Swapping side chains on a minibinder for a peroxiredoxin

A cysteine, the only one in the binding site, sits in a helix near an exposed strand of the target, a thioredoxin-dependent peroxiredoxin from Actinomycetes. The starting design, a 71-residue minibinder, pairs its first strand with that strand and rests its first helix on nearby hydrophobic side chains. All structures and binding outcomes here are computed, and none has been measured.

Target: MLLYFYPAAMTPGCTTEACDFRDNLARLASLGYEVLGVSKDPIGKLCTFHERDHLSFPLLSDPDLTVHKRYGAYGEKKLYGKVHVGVIRSTFAIGADGLIELAKYNVRAKGHVESLLKTLA

Starting design: QNNFYLVDSGGSLPPVNPKFILELVKDYLTKEEFKKVEKESKEIEKKNGKITLREVFKILEKYSKKLKIIR

Predicted starting complex, target first:
């Protein structure tokens, strides 16, 4: 299982990341990974995002940040040397036993999925 | 109000390990609810040879008012 967290649906970076996952689902499945995307966005926005970009994998709405916080995907981050509190773009590879095999925090949307494919190969 | 939603991708979903999903959402469940979902998920997995994310969330909706699935 690949569980990934992104800051906000329908933004350029989050759209790029989601579309890259969508376009590589077969390659990830061949490595034994299925994709789940998680954001804090309300359900209506996620439904729009899912339909607009033809996302062929499930999305999770976690508006209370309960799941985000449990995975460390919400907290302090530095942008241009300034500290902000928010969702940390991250990806977790989770094994069949439910244990985290890989955790990547503070990822950049562009090129992330291709980098994952190289790492997981 | 602040429900946790699955936006279902539609079509045929791949098999999922129900234990991973239960651990993912365990903060929304009592220990009793967790055991009931686990039992029902194992029954489906035994009957069908697999269980999907959709099937796990349909069980979750029966026991938790905060866990929802949307298609």
């Amino acid at each position: 299982m690949l569980l990934y967290f992104y800051p906000a649906a329908m933004t350029p970076g989050c759209t790029t990341e989601a579309c890259d996952f969508r376009d590589n689902l077969a390659r990830l499945a061949s490595l034994g990974y299925e994709v789940l995307g998680v954001s804090k966005d309300p359900i209506g926005k996620l439904c729009t995002f899912h339909e607009r970009d033809h996302l062929s994998f499930p999305l999770l709405s976690d508006p209370d940040l309960t799941v985000h916080k449990r995975y460390g995907a919400y907290g302090e981050k530095k942008l241009y040397g300034k500290v902000h509190v928010g969702v940390i773009r991250s990806t977790f590879a989770i094994g069949a036993d439910g244990l985290i095999e890989l955790a990547k925090y503070n990822v950049r949307a562009k090129g992330h999925v291709e980098s994952l494919l190289k790492t997981l190969a | 109000q602040n429900n946790f939603y699955l936006v279902d991708s539609g079509g045929s979903l791949p098999p999922v390990n129900p234990k991973f999903i239960l651990e993912l959402v365990k903060d929304y469940l009592t220990k009793e609810e967790f055991k009931k979902v686990e039992k029902e998920s194992k029954e489906i997995e035994k009957k069908n040879g697999k269980i999907t994310l959709r099937e796990v969330f349909k069980i979750l909706e029966k026991y938790s008012k905060k866990l929802k699935i949307i298609r």

Each mutant is made from, and compared with, the best design so far, called the current lead. Swaps are always in the binder, and target residues are marked as such. Because the swaps come in groups, their individual effects can only be inferred.

Is the Phe4Leu/Leu6Ile/Ser12Gly/Pro14Leu mutant likely to gain or lose affinity? Prediction: likely to gain it. Pro14, in a loop, packed only against target Glu34. Leu14 also reaches the target's Ala29, Gly32 and Tyr33, and the backbones of Leu13 and Leu14 now hydrogen-bond to Glu34. Leucine offers a longer nonpolar side chain and the backbone NH that proline lacks, which may anchor the loop. Gly12 only grazes that glutamate. On the strand, Leu4 and Ile6 keep target Leu60, though Leu4 gives up the other contacts of Phe4. This mutant becomes the current lead, and all four swaps carry forward.

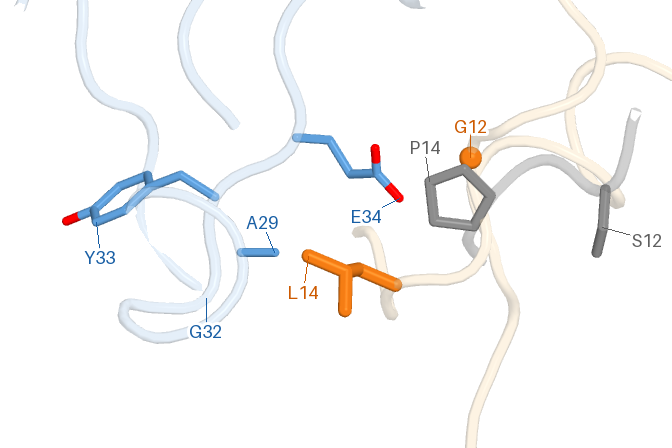
Pro14Leu and Ser12Gly by target Ala29, Gly32, Tyr33 and Glu34, with old side chains gray, new ones orange and target residues blue. In every panel, a dashed line is a polar contact in that particular model; the text counts only contacts that most of the models share.

Does Ile6Leu/Leu14Lys favour binding or disfavour it? Prediction: it strongly disfavours it. Leu6 still packs against target Leu60. Lys14 forms a salt bridge with target Glu34 but leaves the target's Ala29, Gly32 and Tyr33, and the backbone bonds from residues 13 and 14 disappear. An exposed charge pair is probably poor compensation for that packing and bonding.

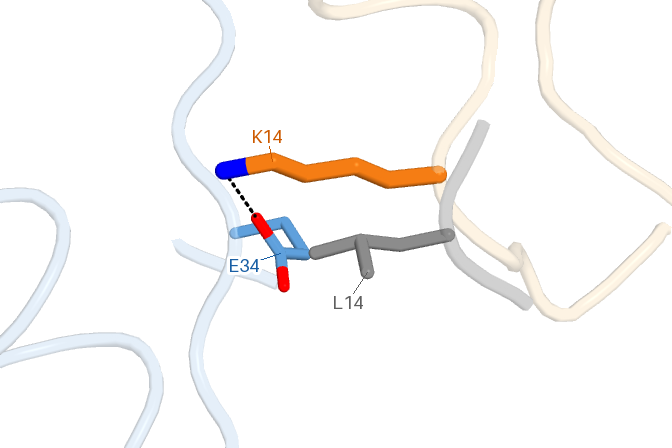
Leu14Lys by target Glu34, with the old binder laid onto the new pose.

How does Tyr5Thr/Leu14Met stack up against the current lead on binding? Prediction: far behind it. Thr5 retains the tyrosine's contact with target Ile43 and its backbone pairing with target Ser61. Met14 loses only target Tyr33. Such modest changes do not explain so large a drop, though threonine offers less surface than a ring and methionine is more flexible than leucine.

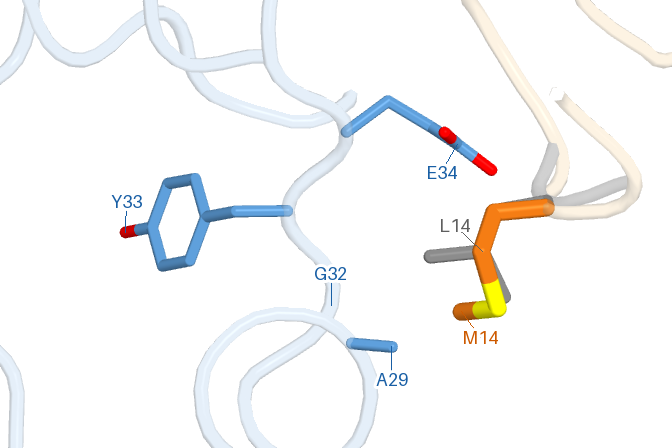
Leu14Met by target Ala29, Gly32, Tyr33 and Glu34.

Would the binder bind better or worse after Asp8Gly/Val16Glu? Prediction: much worse. In the lead's loops, Asp8 brushes the target's His50 and Pro58, and Val16 rests on target Met1. The mutant cannot be placed reliably, so its contacts are unknown. Glycine may loosen the end of the strand, or glutamate may bring an unwelcome charge to a nonpolar spot.

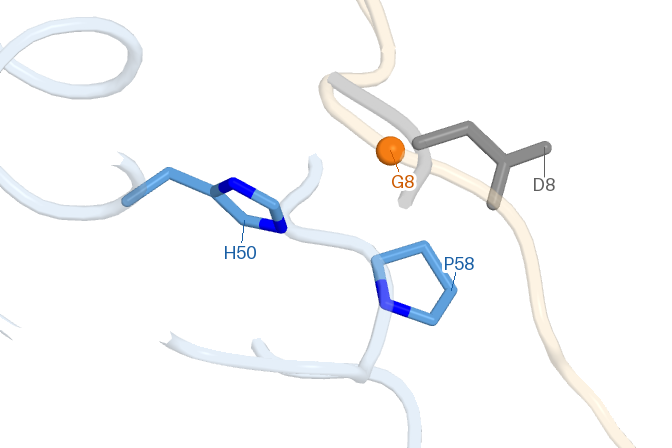
Asp8Gly by target His50 and Pro58.

How does Leu13His/Asn17His/Phe20Leu/Tyr28Ile bind compared with the current lead? Prediction: far more weakly. Asn17 hydrogen-bonds to the backbone of the target's Ala96 and Asp97, whereas His17 merely lies against that loop. In the first helix, Leu20 keeps the target's Met1 and Ile94 but misses its Leu3, which phenylalanine reached. Either loss could matter. His13 retains the backbone bond to target Glu34, and Ile28 drops contacts that were already faint.

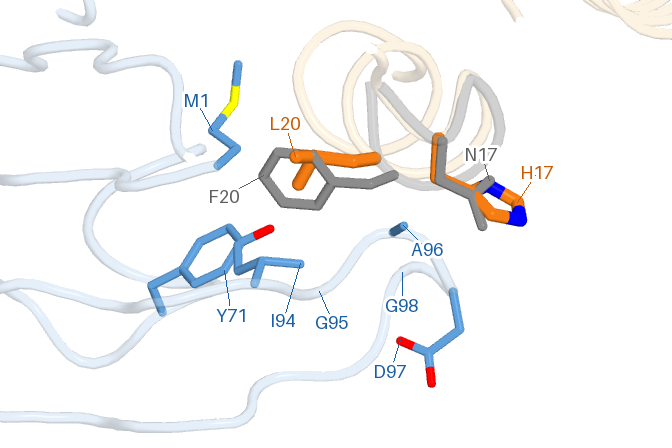
Asn17His and Phe20Leu by target Met1, Ile94, Ala96, Asp97 and Gly98.

Is it true that Tyr5Leu/Leu14Lys would leave binding unaffected? Prediction: no, binding would drop sharply. No dependable pose emerges. The swaps replace the ring on target Ile43 and the leucine by target Ala29, perhaps weakening strand and loop together. Lys14 has now appeared in two much weaker mutants, though never alone.

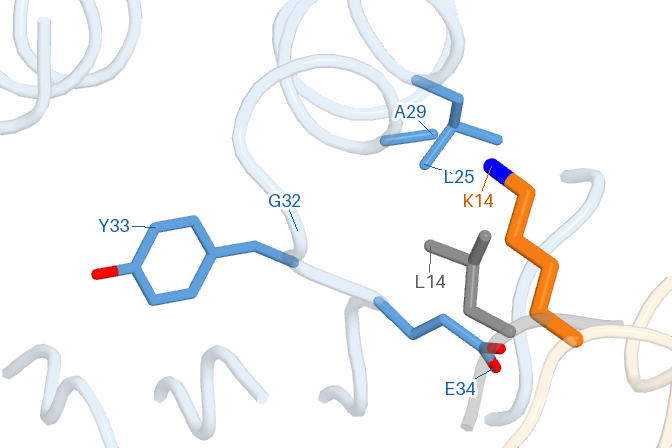
Leu14Lys by target Leu25, Ala29, Gly32, Tyr33 and Glu34.

Is the Leu4Ile/Tyr5Asp mutant likely to gain or lose affinity? Prediction: likely to lose a great deal. Ile4 still meets target Leu60, and Asp5 keeps the contact with target Ile43 and the pairing with target Ser61. However, aspartate is a poor strand former and puts a charge against a hydrocarbon side chain. Val7 also slips from target Leu59 toward Ile43, suggesting that the strand sits differently.

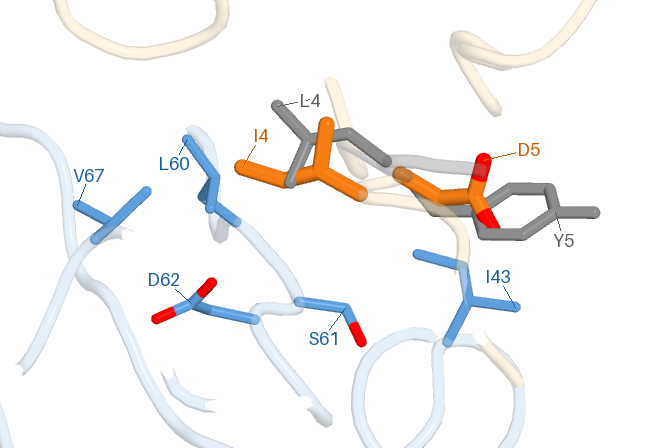
Tyr5Asp and Leu4Ile by target Ile43, Leu60, Ser61, Asp62 and Val67.

Does Lys26Val/Phe57Tyr favour binding or disfavour it? Prediction: it disfavours it heavily. Lys26, in the loop after the first helix, packs against target Arg70. Val26 hardly reaches it, and the backbone bond from Leu24 to that arginine goes too. In the third helix, Tyr57 only skims the target's Leu36 and Pro58, where phenylalanine packed on the proline. The added hydroxyl may suit this nonpolar surface poorly.

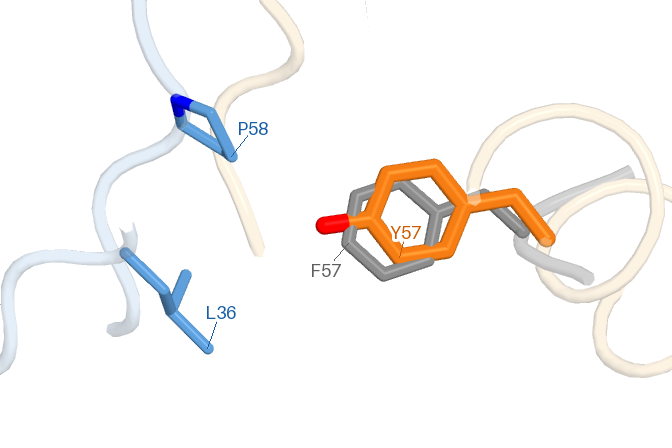
Phe57Tyr by target Leu36 and Pro58.

How does Gln1Asp/Phe20Ile/Tyr28Lys/Leu53Tyr stack up against the current lead? Prediction: a long way behind, despite new polar contacts. Lys28 forms a salt bridge with target Asp64, which Gln1 grazed and Asp1 leaves. Tyr53 stays on target Met1, bonds to its backbone and reaches target Glu34. But Ile20 trades target Leu3 for the target's Ala96 and Gly98, and Asn17 loses target Asp97. Shallower packing at position 20 may outweigh the gains.

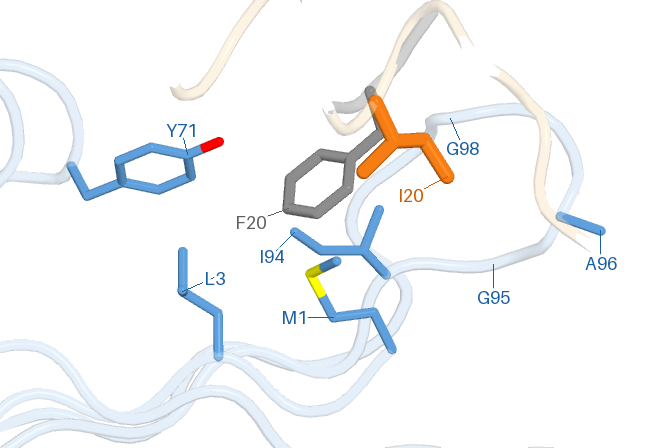
Phe20Ile by target Met1, Leu3, Ile94, Ala96 and Gly98.

Would the binder bind better or worse after Ile6Lys/Phe20Ile? Prediction: far worse. Ile6 packed against target Leu60, while Lys6 finds no lasting partner, as might be expected of a charge beside leucine. Ile20 keeps target Ile94 and adds target Gly98, but loses the target's Met1 and Leu3. Every aliphatic replacement of Phe20 misses Leu3, suggesting that the ring supplies the reach.

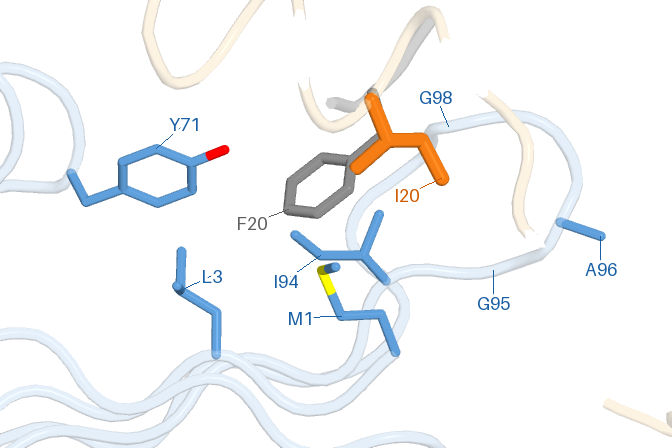
Phe20Ile by target Met1, Leu3, Ile94 and Gly98.

How does Glu23Ser/Leu24Phe bind compared with the current lead? Prediction: much more weakly. Both swaps lie in the first helix. Ser23 preserves the backbone bond to target Arg70, but Phe24 loses its own. The ring stays on target Tyr71 while exchanging the target's Leu3 for its Leu36 and Leu60. It may be too bulky to let the helix settle as it does with leucine.

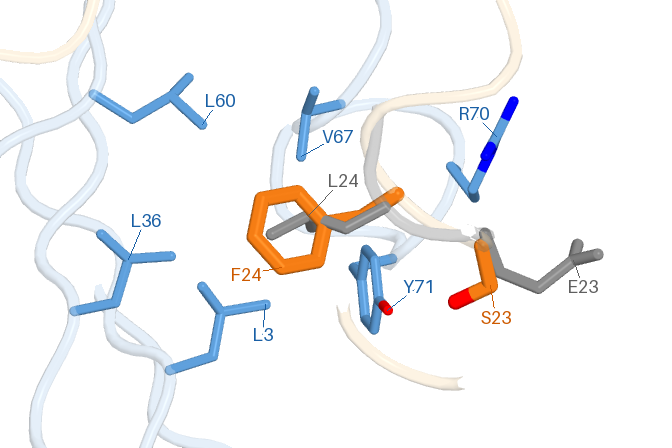
Leu24Phe and Glu23Ser by target Leu3, Leu36, Leu60, Arg70 and Tyr71.

Is it true that Leu4Ala/Val25Ala would leave binding unaffected? Prediction: no, it would fall steeply. Ala4 scarcely reaches target Leu60, which leucine packed against, and Ala25 loses valine's light touch on target Arg70. Val7 and Leu14 also shed contacts. A methyl group is probably too small to support the strand at position 4.

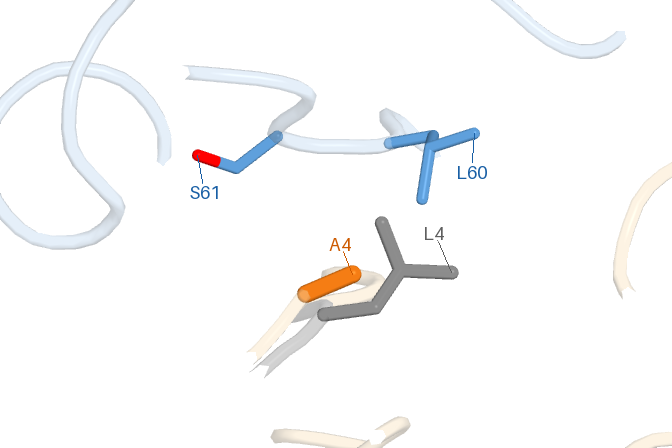
Leu4Ala by target Leu60 and Ser61.

Is the Val16Ala/Lys26Arg mutant likely to gain or lose affinity? Prediction: likely to lose it, by a wide margin. Ala16 falls short of target Met1, and Arg26 leaves target Arg70. Lysine carried the same positive charge, so charge alone is an unlikely explanation. The loop also loosens, with Leu13 losing its bond to target Glu34 and Leu14 part of its packing.

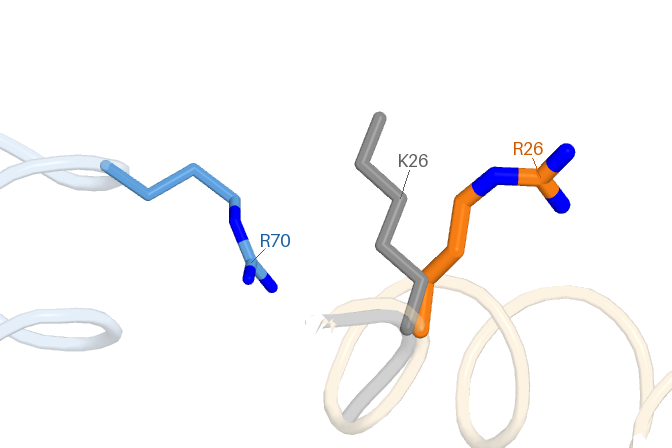
Lys26Arg by target Arg70.

Does Leu14Ser/Phe57Glu favour binding or disfavour it? Prediction: it strongly disfavours it. The mutant's position on the target is too uncertain to read contacts from. Small, polar serine replaces the leucine by target Ala29, and charged glutamate replaces the ring on target Pro58. Both plausibly remove hydrophobic packing, and Glu57 may also unsettle the binder's fold.

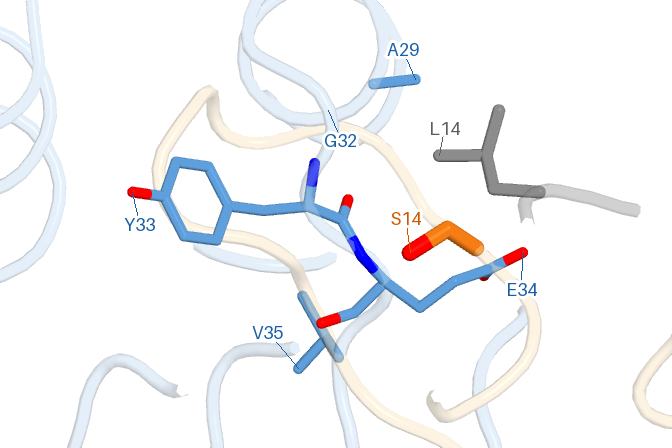
Leu14Ser by target Ala29, Gly32, Tyr33, Glu34 and Val35, with the mutant laid onto the earlier design's pose.

How does Tyr5Asn/Asn17Tyr stack up against the current lead? Prediction: far behind it. Asn5 keeps the target's Ile43 and Ser61, but offers the isoleucine little nonpolar surface. Tyr17, like histidine before it, lies on the target's Ala96, Asp97 and Gly98 without bonding to their backbone. Asparagine's short amide seems better shaped for that loop than either ring.

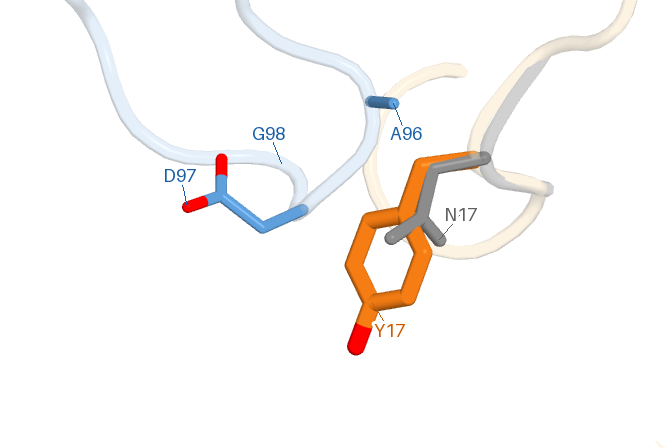
Asn17Tyr by target Ala96, Asp97 and Gly98.

Would the binder bind better or worse after Val7Leu/Ser9Gly? Prediction: better. Leu7 keeps the target's Cys47 and His50 and the backbone pairing with its Leu59, though it no longer packs on target Leu46 or Leu59. Gly9 exchanges serine's bonds to the target's Ser56 and Phe57 for a backbone bond to His50. The backbones of Gly12 and Asn2 gain bonds to the target's Glu34 and Asp64, respectively, while Val16 leaves target Met1. Glycine's freedom may let the loop settle more closely. Both swaps are kept.

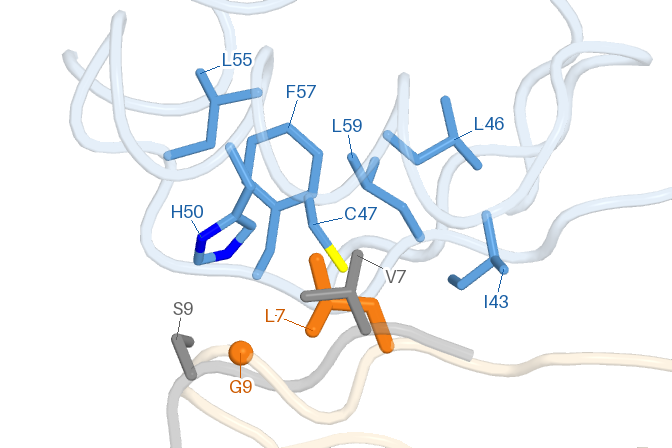
Val7Leu and Ser9Gly by target Leu46, Cys47, His50, Phe57 and Leu59.

This mutant, Phe4Leu/Leu6Ile/Val7Leu/Ser9Gly/Ser12Gly/Pro14Leu relative to the start, is the overall best. It is predicted to bind far better than the starting design, and its interface is modelled with confidence.

Final design: QNNLYILDGGGGLLPVNPKFILELVKDYLTKEEFKKVEKESKEIEKKNGKITLREVFKILEKYSKKLKIIR

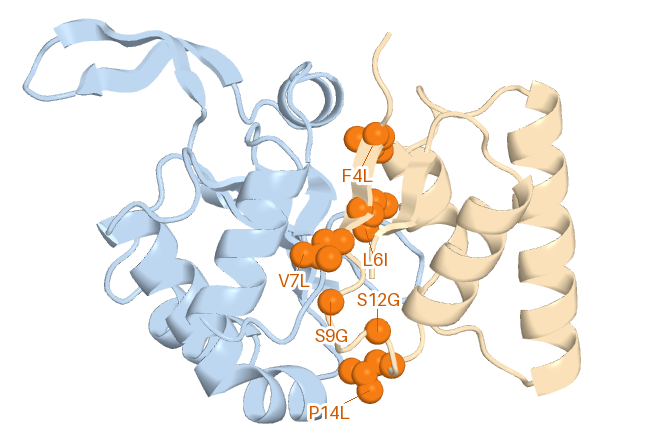
The final complex, with the target pale blue, the binder pale orange and the side chains that differ from the start as orange spheres.

For this target, the predictions favour a binder strand paired with its Leu59 and Ser61 and lined with sizeable, mostly nonpolar side chains: Leu4 and Ile6 on target Leu60, Tyr5 on target Ile43, and Leu7 on the target's Cys47 and His50. They favour a glycine-rich loop next, offering its backbone to the target's His50, Ser56 and Glu34, with Leu14 on target Ala29 and the amide of Asn17 bonded to the backbone of target Ala96 and Asp97. The first helix appears to need an aromatic ring at 20 and leucine at 24 around target Leu3, with backbone bonds to target Arg70, while Phe57 covers target Pro58.

Subject to the caveat that no swap was tried alone, the predictions argue against shrinking these hydrophobic side chains or making them polar or charged, against rings at 17 or 24, and against trading packing and backbone bonds for exposed salt bridges.